Reading a binding site on the DUF4375 domain-containing protein from Telluria group

The most distinctive feature of this site is a tryptophan, a broad aromatic surface beside a loop, ringed by a mixture of acidic, basic and greasy neighbors. The target is the DUF4375 domain-containing protein from Telluria group, and the binder is a 91-residue minibinder. Every structure and every outcome described here was computed by a structure prediction model; nothing was measured in an assay.

Target sequence: MPRYSDHYLAQLLAQRDYLALVDLQGVASGWEGFDKNLPSFGWPCPIFVVFELVTWLAQADRSGVWTYYEATPVARSDCVLTTLDSLGAVEFHQQYARGKERWQNYEESEKLDKWIRENEQTLIDWAFTVLIDHPAELASVCD
Starting binder sequence: MIVEIYYPVRRRGETTYYRLLIFLDDDDNVVDMREEEIDEDEGEEGVNTVRFPDSGRTIPVPESFQRFLAMSQRALFRAAAQFVRKLLARQ

Here is the predicted structure of the unmutated complex.
């Protein structure tokens, strides 16, 4: 199976923006047999959490963050929480956990949507620190 | 070639149905994309399917990709382009 080049990955990491994250997510977590390598309940995989963040941000933007939680299996969101905890991402962990617990409550969901809008760039910046800190794992997921 | 993807987008108290039109050149590069809101009857008939109008082929959207169809348009267009290229590369 052809592998994405190191040059392409380096280009996306240098681009360092939202669309680069979406491109990386599409490469790694697409629909086909590649999903065998993206466990539904999560490896303790920092790269996987970055891709979940992209989905979380994009669904919050289009329809509201409640749609992310409604569509996300509990085992997967449990793995996201465990991984965020191990990465020391305290505020992101707290907000994600609140959403996971309270997404059906309209007022809580809207508060989280507002927080997400206000912190989007900070979350994107954090995501790239994770990607840069785990280069072998990133290369493996994109293979 | 044209590939069509049919999907619902749920919001509070409503569902909107969309069709994503993906235009590819002879090298399977995406050259244009358009998302169109469609009426409920058409949307329900085609929900979560990929259609190839030139051949008449229809396949289901894989569950692993369905969650991506509810993303914002700019993210969706990126994800859908990669999805279609991978789909066509399989055969």
């Amino acid at each position: 199976m052809p592998r994405y080049s190191d040059h392409y990955l380096a280009q996306l990491l240098a681009q360092r923006d939202y669309l680069a994250l979406v491109d990386l997510q599409g490469v790694a977590s697409g629909w086909e047999g590649f999903d065998k390598n993206l466990p539904s309940f999560g490896w303790p995989c920092p790269i996987f959490v970055v891709f979940e963040l992209v989905t979380w941000l994009a669904q919050a933007d289009r329809s509201g963050v409640w749609t992310y939680y409604e569509a996300t299996p509990v085992a997967r969101s449990d793995c996201v929480l465990t991984t965020l905890d191990s990465l020391g991402a305290v505020e992101f962990h707290q907000q994600y956990a609140r959403g996971k617990e309270r997404w059906q409550n309209y007022e809580e969901s809207e508060k989280l949507d507002k927080w997400i809008r206000e912190n989007e760039q900070t979350l994107i910046d954090w995501a790239f620190t994770v990607l840069i800190d785990h280069p072998a794992e990133l290369a493996s997921v994109c293979d | 070639m044209i590939v069509e993807i049919y999907y619902p987008v749920r919001r509070r108290g409503e569902t909107t149905y969309y069709r994503l039109l993906i235009f590819l050149d002879d090298d399977d590069n995406v050259v244009d994309m358009r998302e169109e809101e469609i009426d409920e009857d058409e949307g329900e008939e085609g929900v979560n399917t990929v259609r190839f109008p030139d051949s008449g082929r229809t396949i289901p959207v894989p569950e692993s990709f369905q969650r991506f169809l509810a993303m914002s348009q700019r993210a969706l267009f990126r994800a859908a382009a990669q999805f279609v290229r991978k789909l066509l590369a399989r055969q």

The tryptophan is the target's Trp31. In the starting model, Pro62, Phe65, Phe83 and Arg90 of the binder all lay against it. Around it ran a set of charge pairs: binder Arg10 with target Glu70, Arg67 with Glu52, Arg74 with Glu120, Arg78 with Asp23, and binder Glu35 with target Arg62. All substitutions below were made in the binder. A variant became the current lead only if it was predicted to improve on the lead it was made from; otherwise the next variant started from the same lead.

The first variant was V9E+A75M. Val9, on the first strand, rested against the target's Arg62, and Ala75, on the third helix, fitted against Tyr18 and Val22. Relative to the current lead, the pair was predicted to make the binder a poorer binder of the target, so the lead stayed. The new contacts could not be modelled with confidence. An acid near Arg62 might have been expected to help, so the trouble may have been the bulk of methionine in a spot that had held a small alanine.

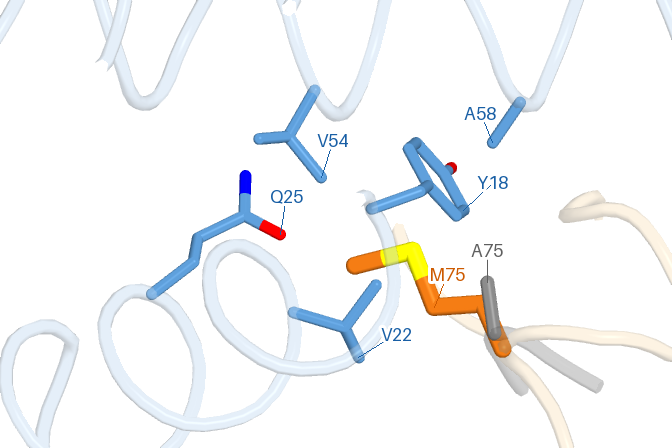
Close-up of A75M, with the old side chain gray, the new one orange, and target residues Tyr18, Val22, Gln25, Val54 and Ala58 blue. The close-ups each come from a single predicted structure, whose polar contacts are dashed; some don't hold up in repeat predictions, and the text doesn't count them.

Next came A70Y+R78Y. Ala70, on the second helix, only grazed the target's Gln59 and Arg62. Arg78, on the third helix, covered Leu19 and Val22 and formed a salt bridge with Asp23. Relative to the current lead, the predicted affinity for the target was lowered by a wide margin, and the lead was unchanged. No reliable picture of the new contacts emerged. A likely contributor is that tyrosine, being neutral, cannot replace the charge pairing with Asp23.

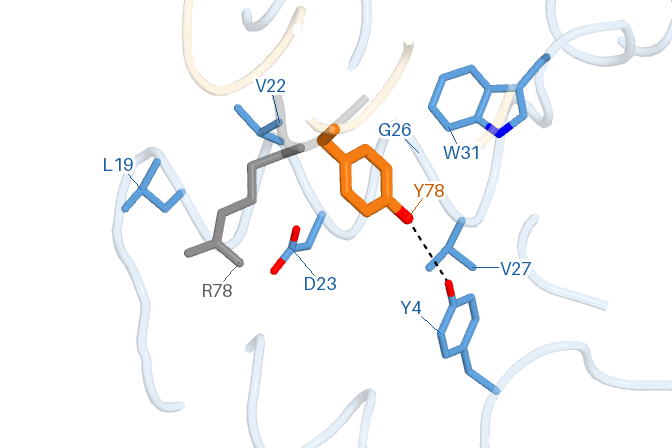
Close-up of R78Y with target residues Tyr4, Leu19, Val22, Asp23, Gly26, Val27 and Trp31.

R10D+A75S returned to Ala75 and its neighbors Tyr18 and Val22, and added Arg10, a first-strand residue that lay against the target's Trp66 and formed a salt bridge with Glu70. The predicted effect on target engagement was a large reduction relative to the current lead, which was kept. The contacts of the new residues were left unresolved. Aspartate would place a negative charge where the target already has one, and repulsion from Glu70 probably contributed.

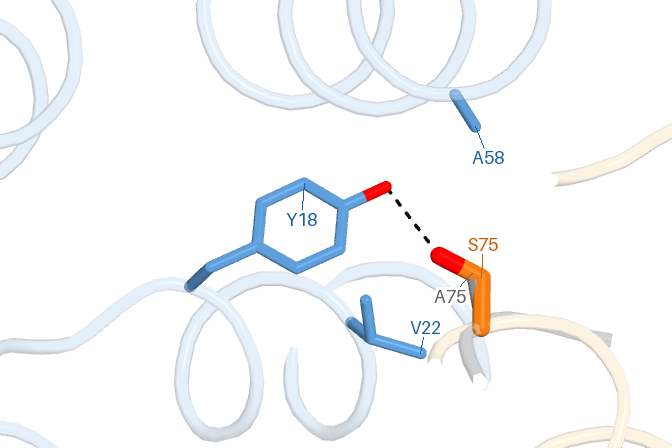
Close-up of A75S with target residues Tyr18, Val22 and Ala58.

A70F+S72N worked at the end of the second helix and the loop after it. Ala70 made only marginal contact with the target's Gln59 and Arg62, while Ser72 shared a backbone-to-backbone hydrogen bond with Ala58 and touched Asp61. This variant was predicted to perform about like the current lead, so it was not carried forward. Phe70 now lay against Gln59, and Asn72 kept the backbone bond while adding a hydrogen bond to Asp61. Elsewhere, Arg67 lost its hydrogen bond to Thr72, and Arg74 and Gln82 each lost a packing contact. The gains and losses may simply have offset each other.

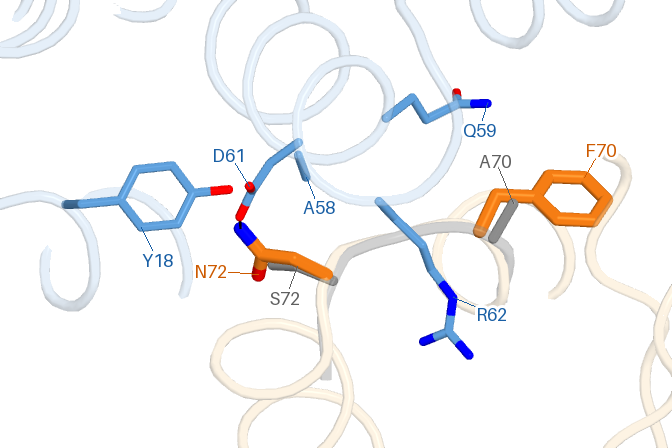
Close-up of A70F and S72N with target residues Tyr18, Ala58, Gln59, Asp61 and Arg62.

R10H+K86R changed two basic residues. Arg10 paired with the target's Glu70 and lay against Trp66; Lys86, on the third helix, used its side chain to hydrogen-bond the backbone of Gly26. The predicted binding call against the target was a loss, and the lead stood. The model gave no dependable contacts for either new residue. Histidine is usually mostly uncharged near neutral pH, so a weaker attraction to Glu70 is a plausible part of the cause.

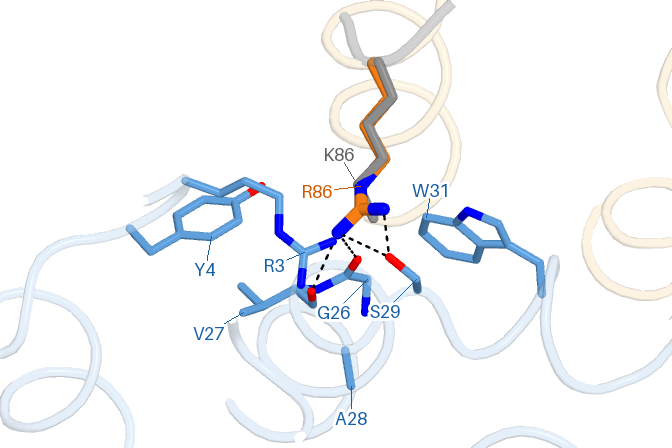
Close-up of K86R with target residues Arg3, Tyr4, Gly26, Val27, Ala28, Ser29 and Trp31.

R10I+Q82N again replaced the partner of the target's Glu70. Its companion, Gln82 on the third helix, touched Gly26 and hydrogen-bonded the backbone of Val27 through its side chain. Following these substitutions, the binder was predicted to bind the target much more weakly, and they were dropped. Neither new side chain could be placed reliably. Isoleucine carries no charge to offer Glu70, which probably mattered, though the shorter asparagine may have cost something too.

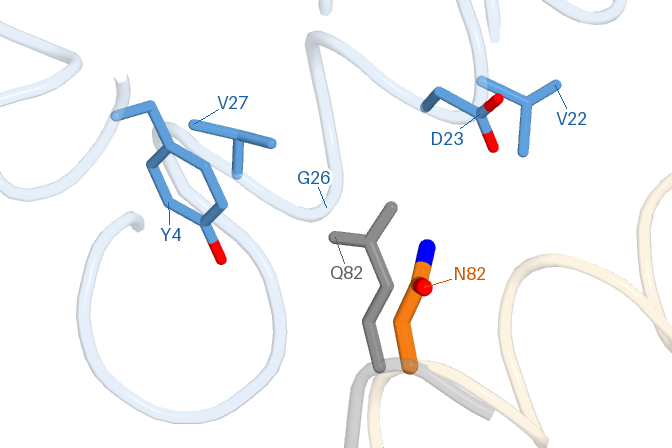
Close-up of Q82N with target residues Tyr4, Val22, Asp23, Gly26 and Val27.

R10Q+S64R paired the same strand position with Ser64, a second-helix residue whose side chain hydrogen-bonded the backbone of the target's Trp31. Relative to the current lead, this was predicted to be a far poorer binder of the target, so the lead remained. The new contacts stayed uncertain. Glutamine is polar but neutral, so losing the charge opposite Glu70 is again a likely factor; the effect of the much larger Arg64 cannot be separated from it.

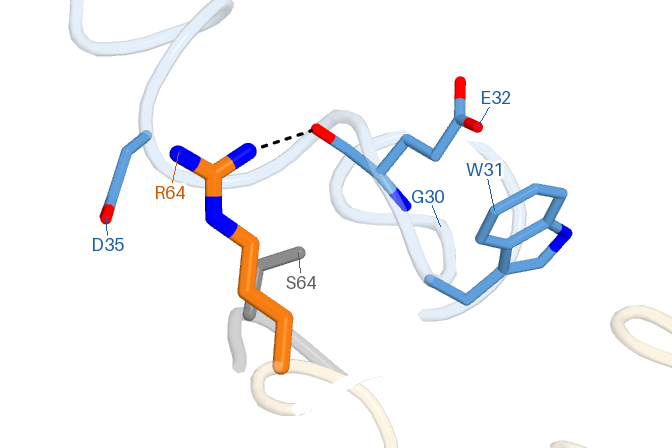
Close-up of S64R with target residues Gly30, Trp31, Glu32 and Asp35.

P62N+R90Q changed two residues that rested against the target's Trp31: Pro62, in a loop, and Arg90, on the third helix, which also formed a salt bridge with Glu32. Relative to the current lead, predicted affinity was neither raised nor lowered appreciably, and the lead was retained. The side chain of Asn62 hydrogen-bonded the backbone of Trp31, and Gln90 hydrogen-bonded Glu32. Ser64 lost its own bond to the Trp31 backbone, and Ser72 lost its backbone bond with Ala58. New polar contacts may have made up for what was given away.

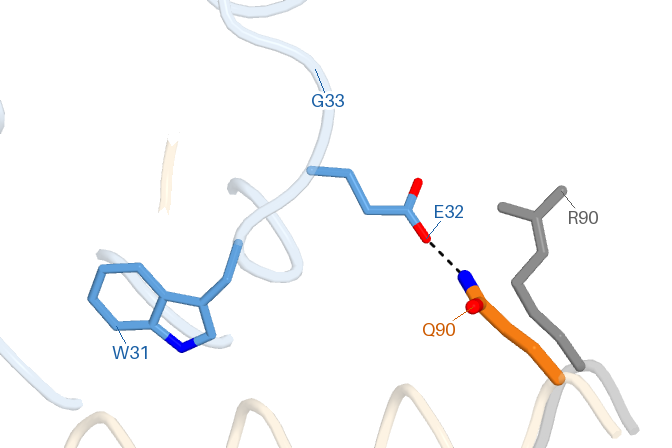
Close-up of R90Q with target residues Trp31, Glu32 and Gly33.

R74S+L76Y altered the third helix. Arg74 covered the target's Tyr18 and Leu19 and formed a salt bridge with Glu120, whereas Leu76 was only at the margin of Arg62. The predicted effect on target engagement was a large reduction relative to the current lead, which did not change. How the new residues sat could not be determined. Serine is short and neutral, so it could not keep the pairing with Glu120, a probable part of the loss.

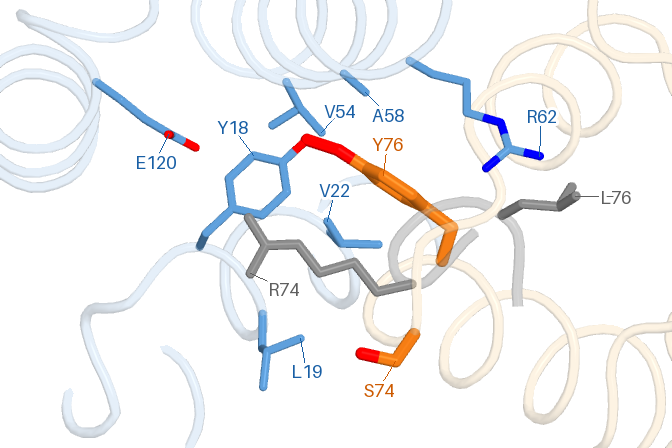
Close-up of R74S and L76Y with target residues Tyr18, Leu19, Val22, Val54, Ala58, Arg62 and Glu120.

R10I+K86H combined the isoleucine already seen opposite the target's Glu70 and Trp66 with a change at Lys86, whose side chain held the backbone of Gly26. The variant was predicted to underperform the current lead by a wide margin and was set aside. Its contacts were not modelled confidently. The missing positive charge at position 10 is the simplest suspect, but the share due to histidine is unknown.

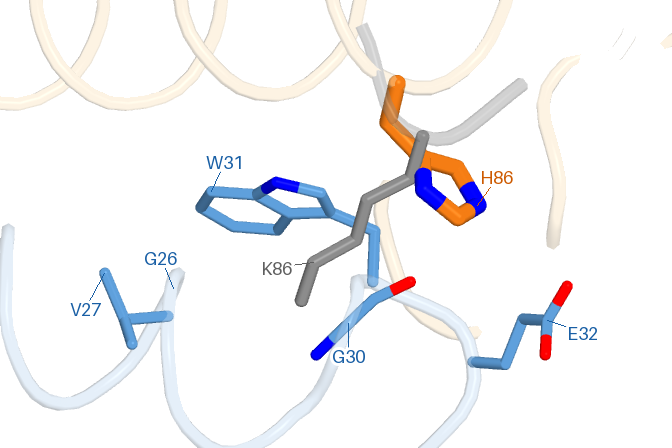
Close-up of K86H with target residues Gly26, Val27, Gly30, Trp31 and Glu32.

R67G+R78L removed two arginines. Arg67, on the second helix, formed a salt bridge with the target's Glu52 and a hydrogen bond to Thr72, despite sitting near the like-charged Arg76. Arg78 paired with Asp23 and lay over Leu19 and Val22. The predicted binding call was a large loss, leaving the lead in place. No trustworthy new contacts were seen. Neither glycine nor leucine can form a salt bridge, so two charge pairs were probably lost together.

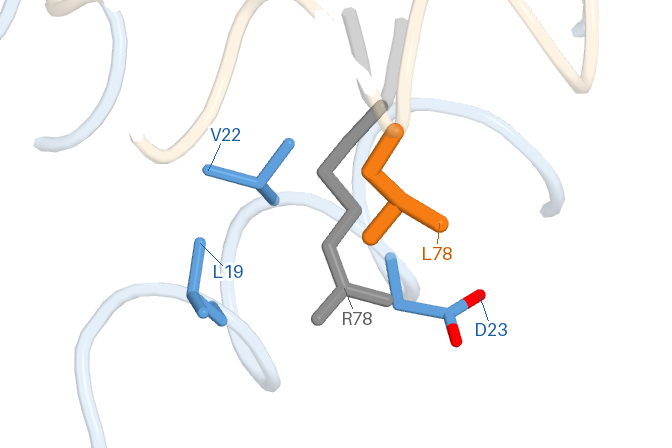
Close-up of R78L with target residues Leu19, Val22 and Asp23.

R10Y+R67D changed the partners of two target acids, Glu70 and Glu52. Following these substitutions, the binder was predicted to bind the target much more weakly, and the lead was kept. The positions of the new side chains were unclear. Tyrosine gives Glu70 no opposite charge, and aspartate near Glu52 would tend to repel it, so unfavorable electrostatics are the likely explanation.

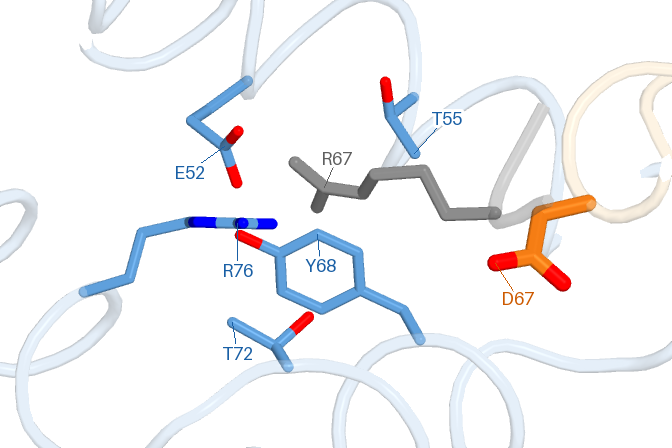
Close-up of R67D with target residues Glu52, Thr55, Tyr68, Thr72 and Arg76.

V9D+P62F placed an acid where Val9 had touched the target's Arg62, and a large aromatic ring where Pro62 had rested on Trp31. Relative to the current lead, the result was predicted to be a far poorer binder, so neither change was kept. The new contacts were not resolved, and the old ones do not explain the result: an acid beside Arg62 and an aromatic beside Trp31 both look reasonable on paper.

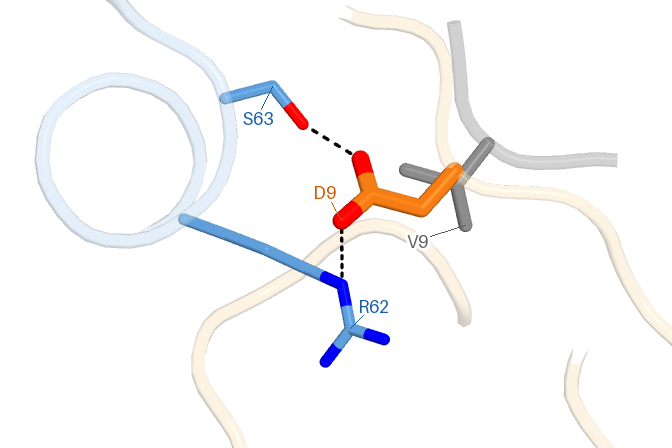
Close-up of V9D with target residues Arg62 and Ser63.

E35H+F83V affected Glu35, a third-strand residue in a salt bridge with the target's Arg62, and Phe83, a third-helix residue lying against Trp31. Relative to the current lead, predicted affinity was lowered greatly, and the lead held. The model could not settle either new side chain. Valine is smaller than phenylalanine and not aromatic, so poorer coverage of Trp31 probably contributed, alongside the loss of an acid facing Arg62.

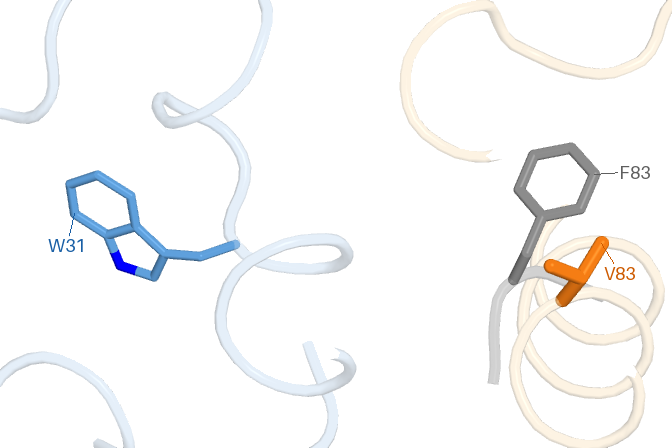
Close-up of F83V with the target residue Trp31.

R12L+Y18W involved Arg12, a loop residue that lay against the target's Tyr106 and hydrogen-bonded Ser109, and the binder's own Tyr18, a second-strand residue only just reaching the target's Arg62. The predicted effect on target engagement was a large reduction relative to the current lead, which stayed as it was. The new arrangement was uncertain. Leucine's side chain cannot hydrogen-bond Ser109, a plausible part of the loss.

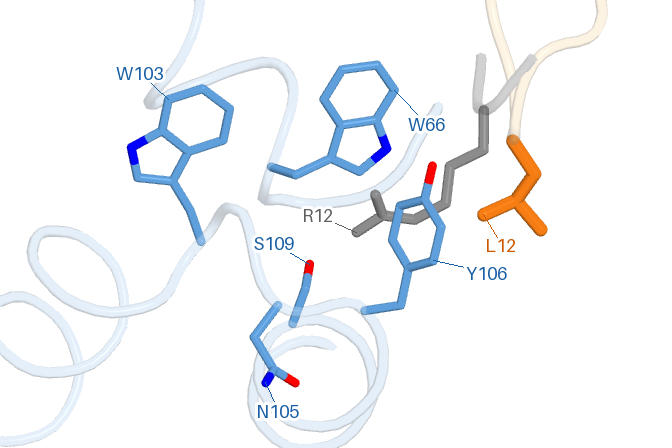
Close-up of R12L with target residues Trp66, Trp103, Asn105, Tyr106 and Ser109.

R74E+A79E put two acids on the third helix. Arg74 paired with the target's Glu120 and covered Tyr18 and Leu19; Ala79 came only lightly near Val22. The variant was predicted to underperform the current lead by a wide margin and was not adopted. Its contacts could not be assigned. Reversing the charge at position 74 would set acid against acid at Glu120, which probably hurt.

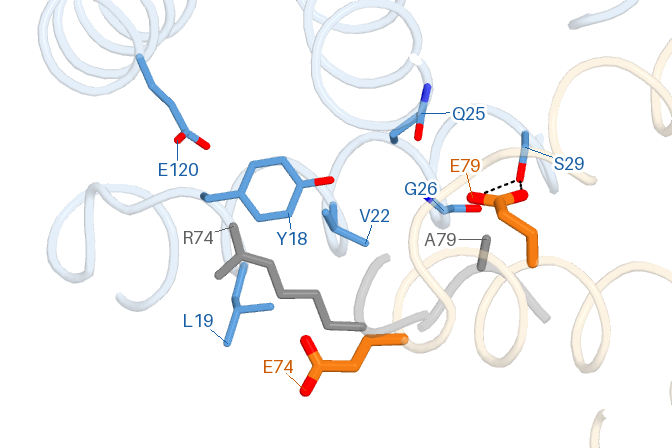
Close-up of R74E and A79E with target residues Tyr18, Leu19, Val22, Gln25, Gly26, Ser29 and Glu120.

R10K+F68L came next. Arg10 paired with the target's Glu70 and lay against Trp66, while Phe68, on the second helix, made slight contact with Gln25 and Thr55. The predicted binding call was a gain, and this variant became the current lead. Lys10 kept both earlier contacts and added a hydrogen bond from its backbone to Ser63, while Leu68 settled against Thr55. Ser64 and Phe65 lost contacts with Trp31, so not everything improved. Lysine preserves the positive charge Glu70 favors, but the two substitutions were not tested apart.

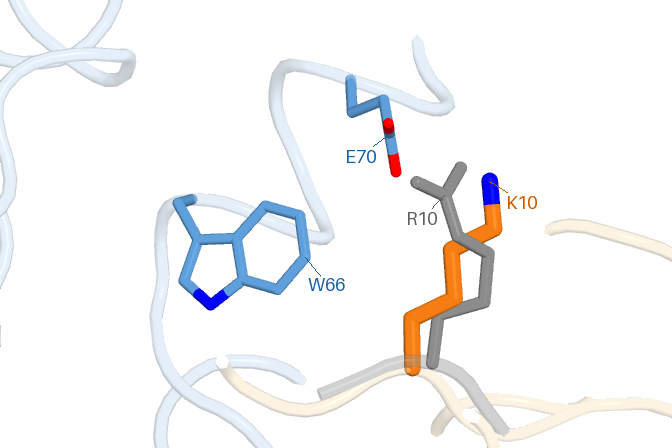
Close-up of R10K with target residues Trp66 and Glu70.

S72D+K86A was built on that new lead. There, Ser72 shared a backbone-to-backbone hydrogen bond with the target's Ala58, hydrogen-bonded Asp61 and touched Arg62. Lys86 reached the backbones of Gly26, Val27 and Ser29 with its side chain and touched Pro2. Following these substitutions, the binder was predicted to bind the target more strongly, and they were carried forward. Asp72 kept the backbone bond and gained a hydrogen bond to Tyr18, though it sat near the like-charged Asp61. Ala86 lay against Trp31. The Tyr18 bond and the added nonpolar contact may together have outweighed the lost lysine bonds.

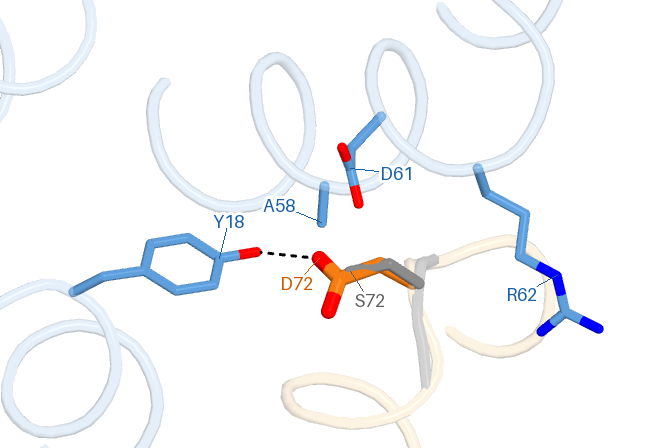
Close-up of S72D with target residues Tyr18, Ala58, Asp61 and Arg62.

F83E+R90M was then tried on the updated lead, in which Phe83 lay against the target's Trp31 and Phe34, and Arg90 against Trp31. Relative to the current lead, this was predicted to be a far poorer binder of the target, so it was rejected. Glu83 still touched Trp31 but lost Phe34, and Met90 held no steady contact. Pro62, Ser64 and Phe65 also lost contacts with Trp31 or Phe34. A charged side chain is a poor match for an aromatic surface, which probably explains part of the result.

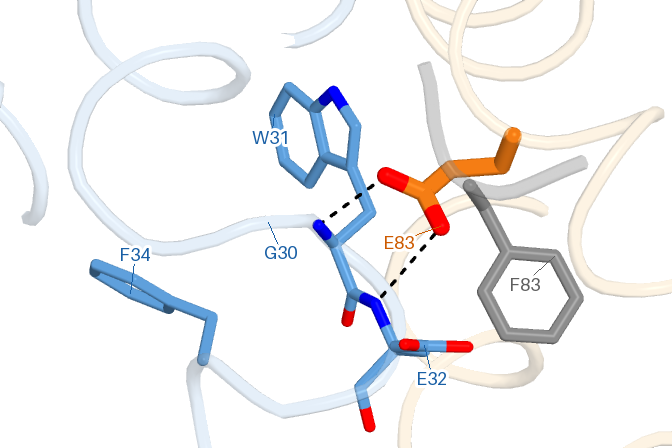
Close-up of F83E with target residues Gly30, Trp31, Glu32 and Phe34.

The best design overall was therefore the one carrying R10K+F68L+S72D+K86A, predicted to be a far better binder than the starting design.

Final binder sequence: MIVEIYYPVKRRGETTYYRLLIFLDDDDNVVDMREEEIDEDEGEEGVNTVRFPDSGRTIPVPESFQRLLAMDQRALFRAAAQFVRALLARQ

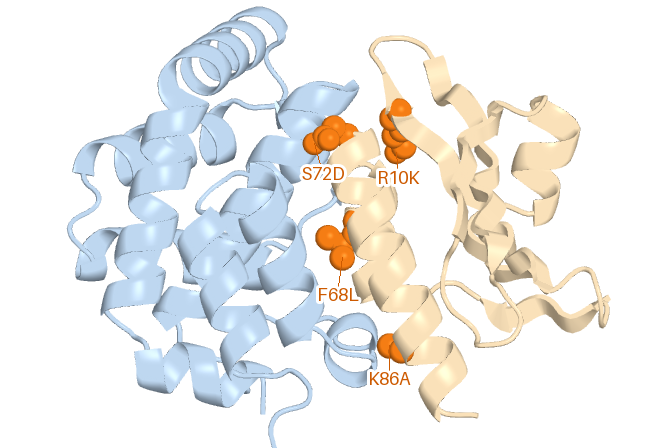
The whole final complex, with the target pale blue, the binder pale orange, and the side chains that differ from the start shown as orange spheres.

What this target wants from a binder, as far as the predictions go, is an aromatic and nonpolar cover over Trp31 and Phe34, framed by well-placed charges. Position 83 favors phenylalanine: valine and glutamate both appeared in much weaker variants. Position 86 can be a small alanine against Trp31. At position 62, proline is the safer choice; asparagine was tolerated, while phenylalanine appeared in a losing pair.

The predictions favor a positive charge at position 10, facing Glu70. Lysine appeared in a gain, while aspartate, histidine, isoleucine, glutamine and tyrosine all appeared in losses. Arginine is likewise favored at positions 67, 74 and 78, facing Glu52, Glu120 and Asp23; neutral or acidic replacements there always accompanied large losses. Position 75 seems to want a small, nonpolar alanine. Position 72 is more forgiving and accepts polar side chains, with aspartate part of a gain.

The main things to avoid are acids facing the target's acids, lost charge pairs, and polar or undersized side chains at position 83 over Trp31. Because every variant changed two residues at once, these remain preferences rather than proven single effects. That doubt is greatest at positions 9, 70 and 90, where the contacts or the pairings leave the cause open.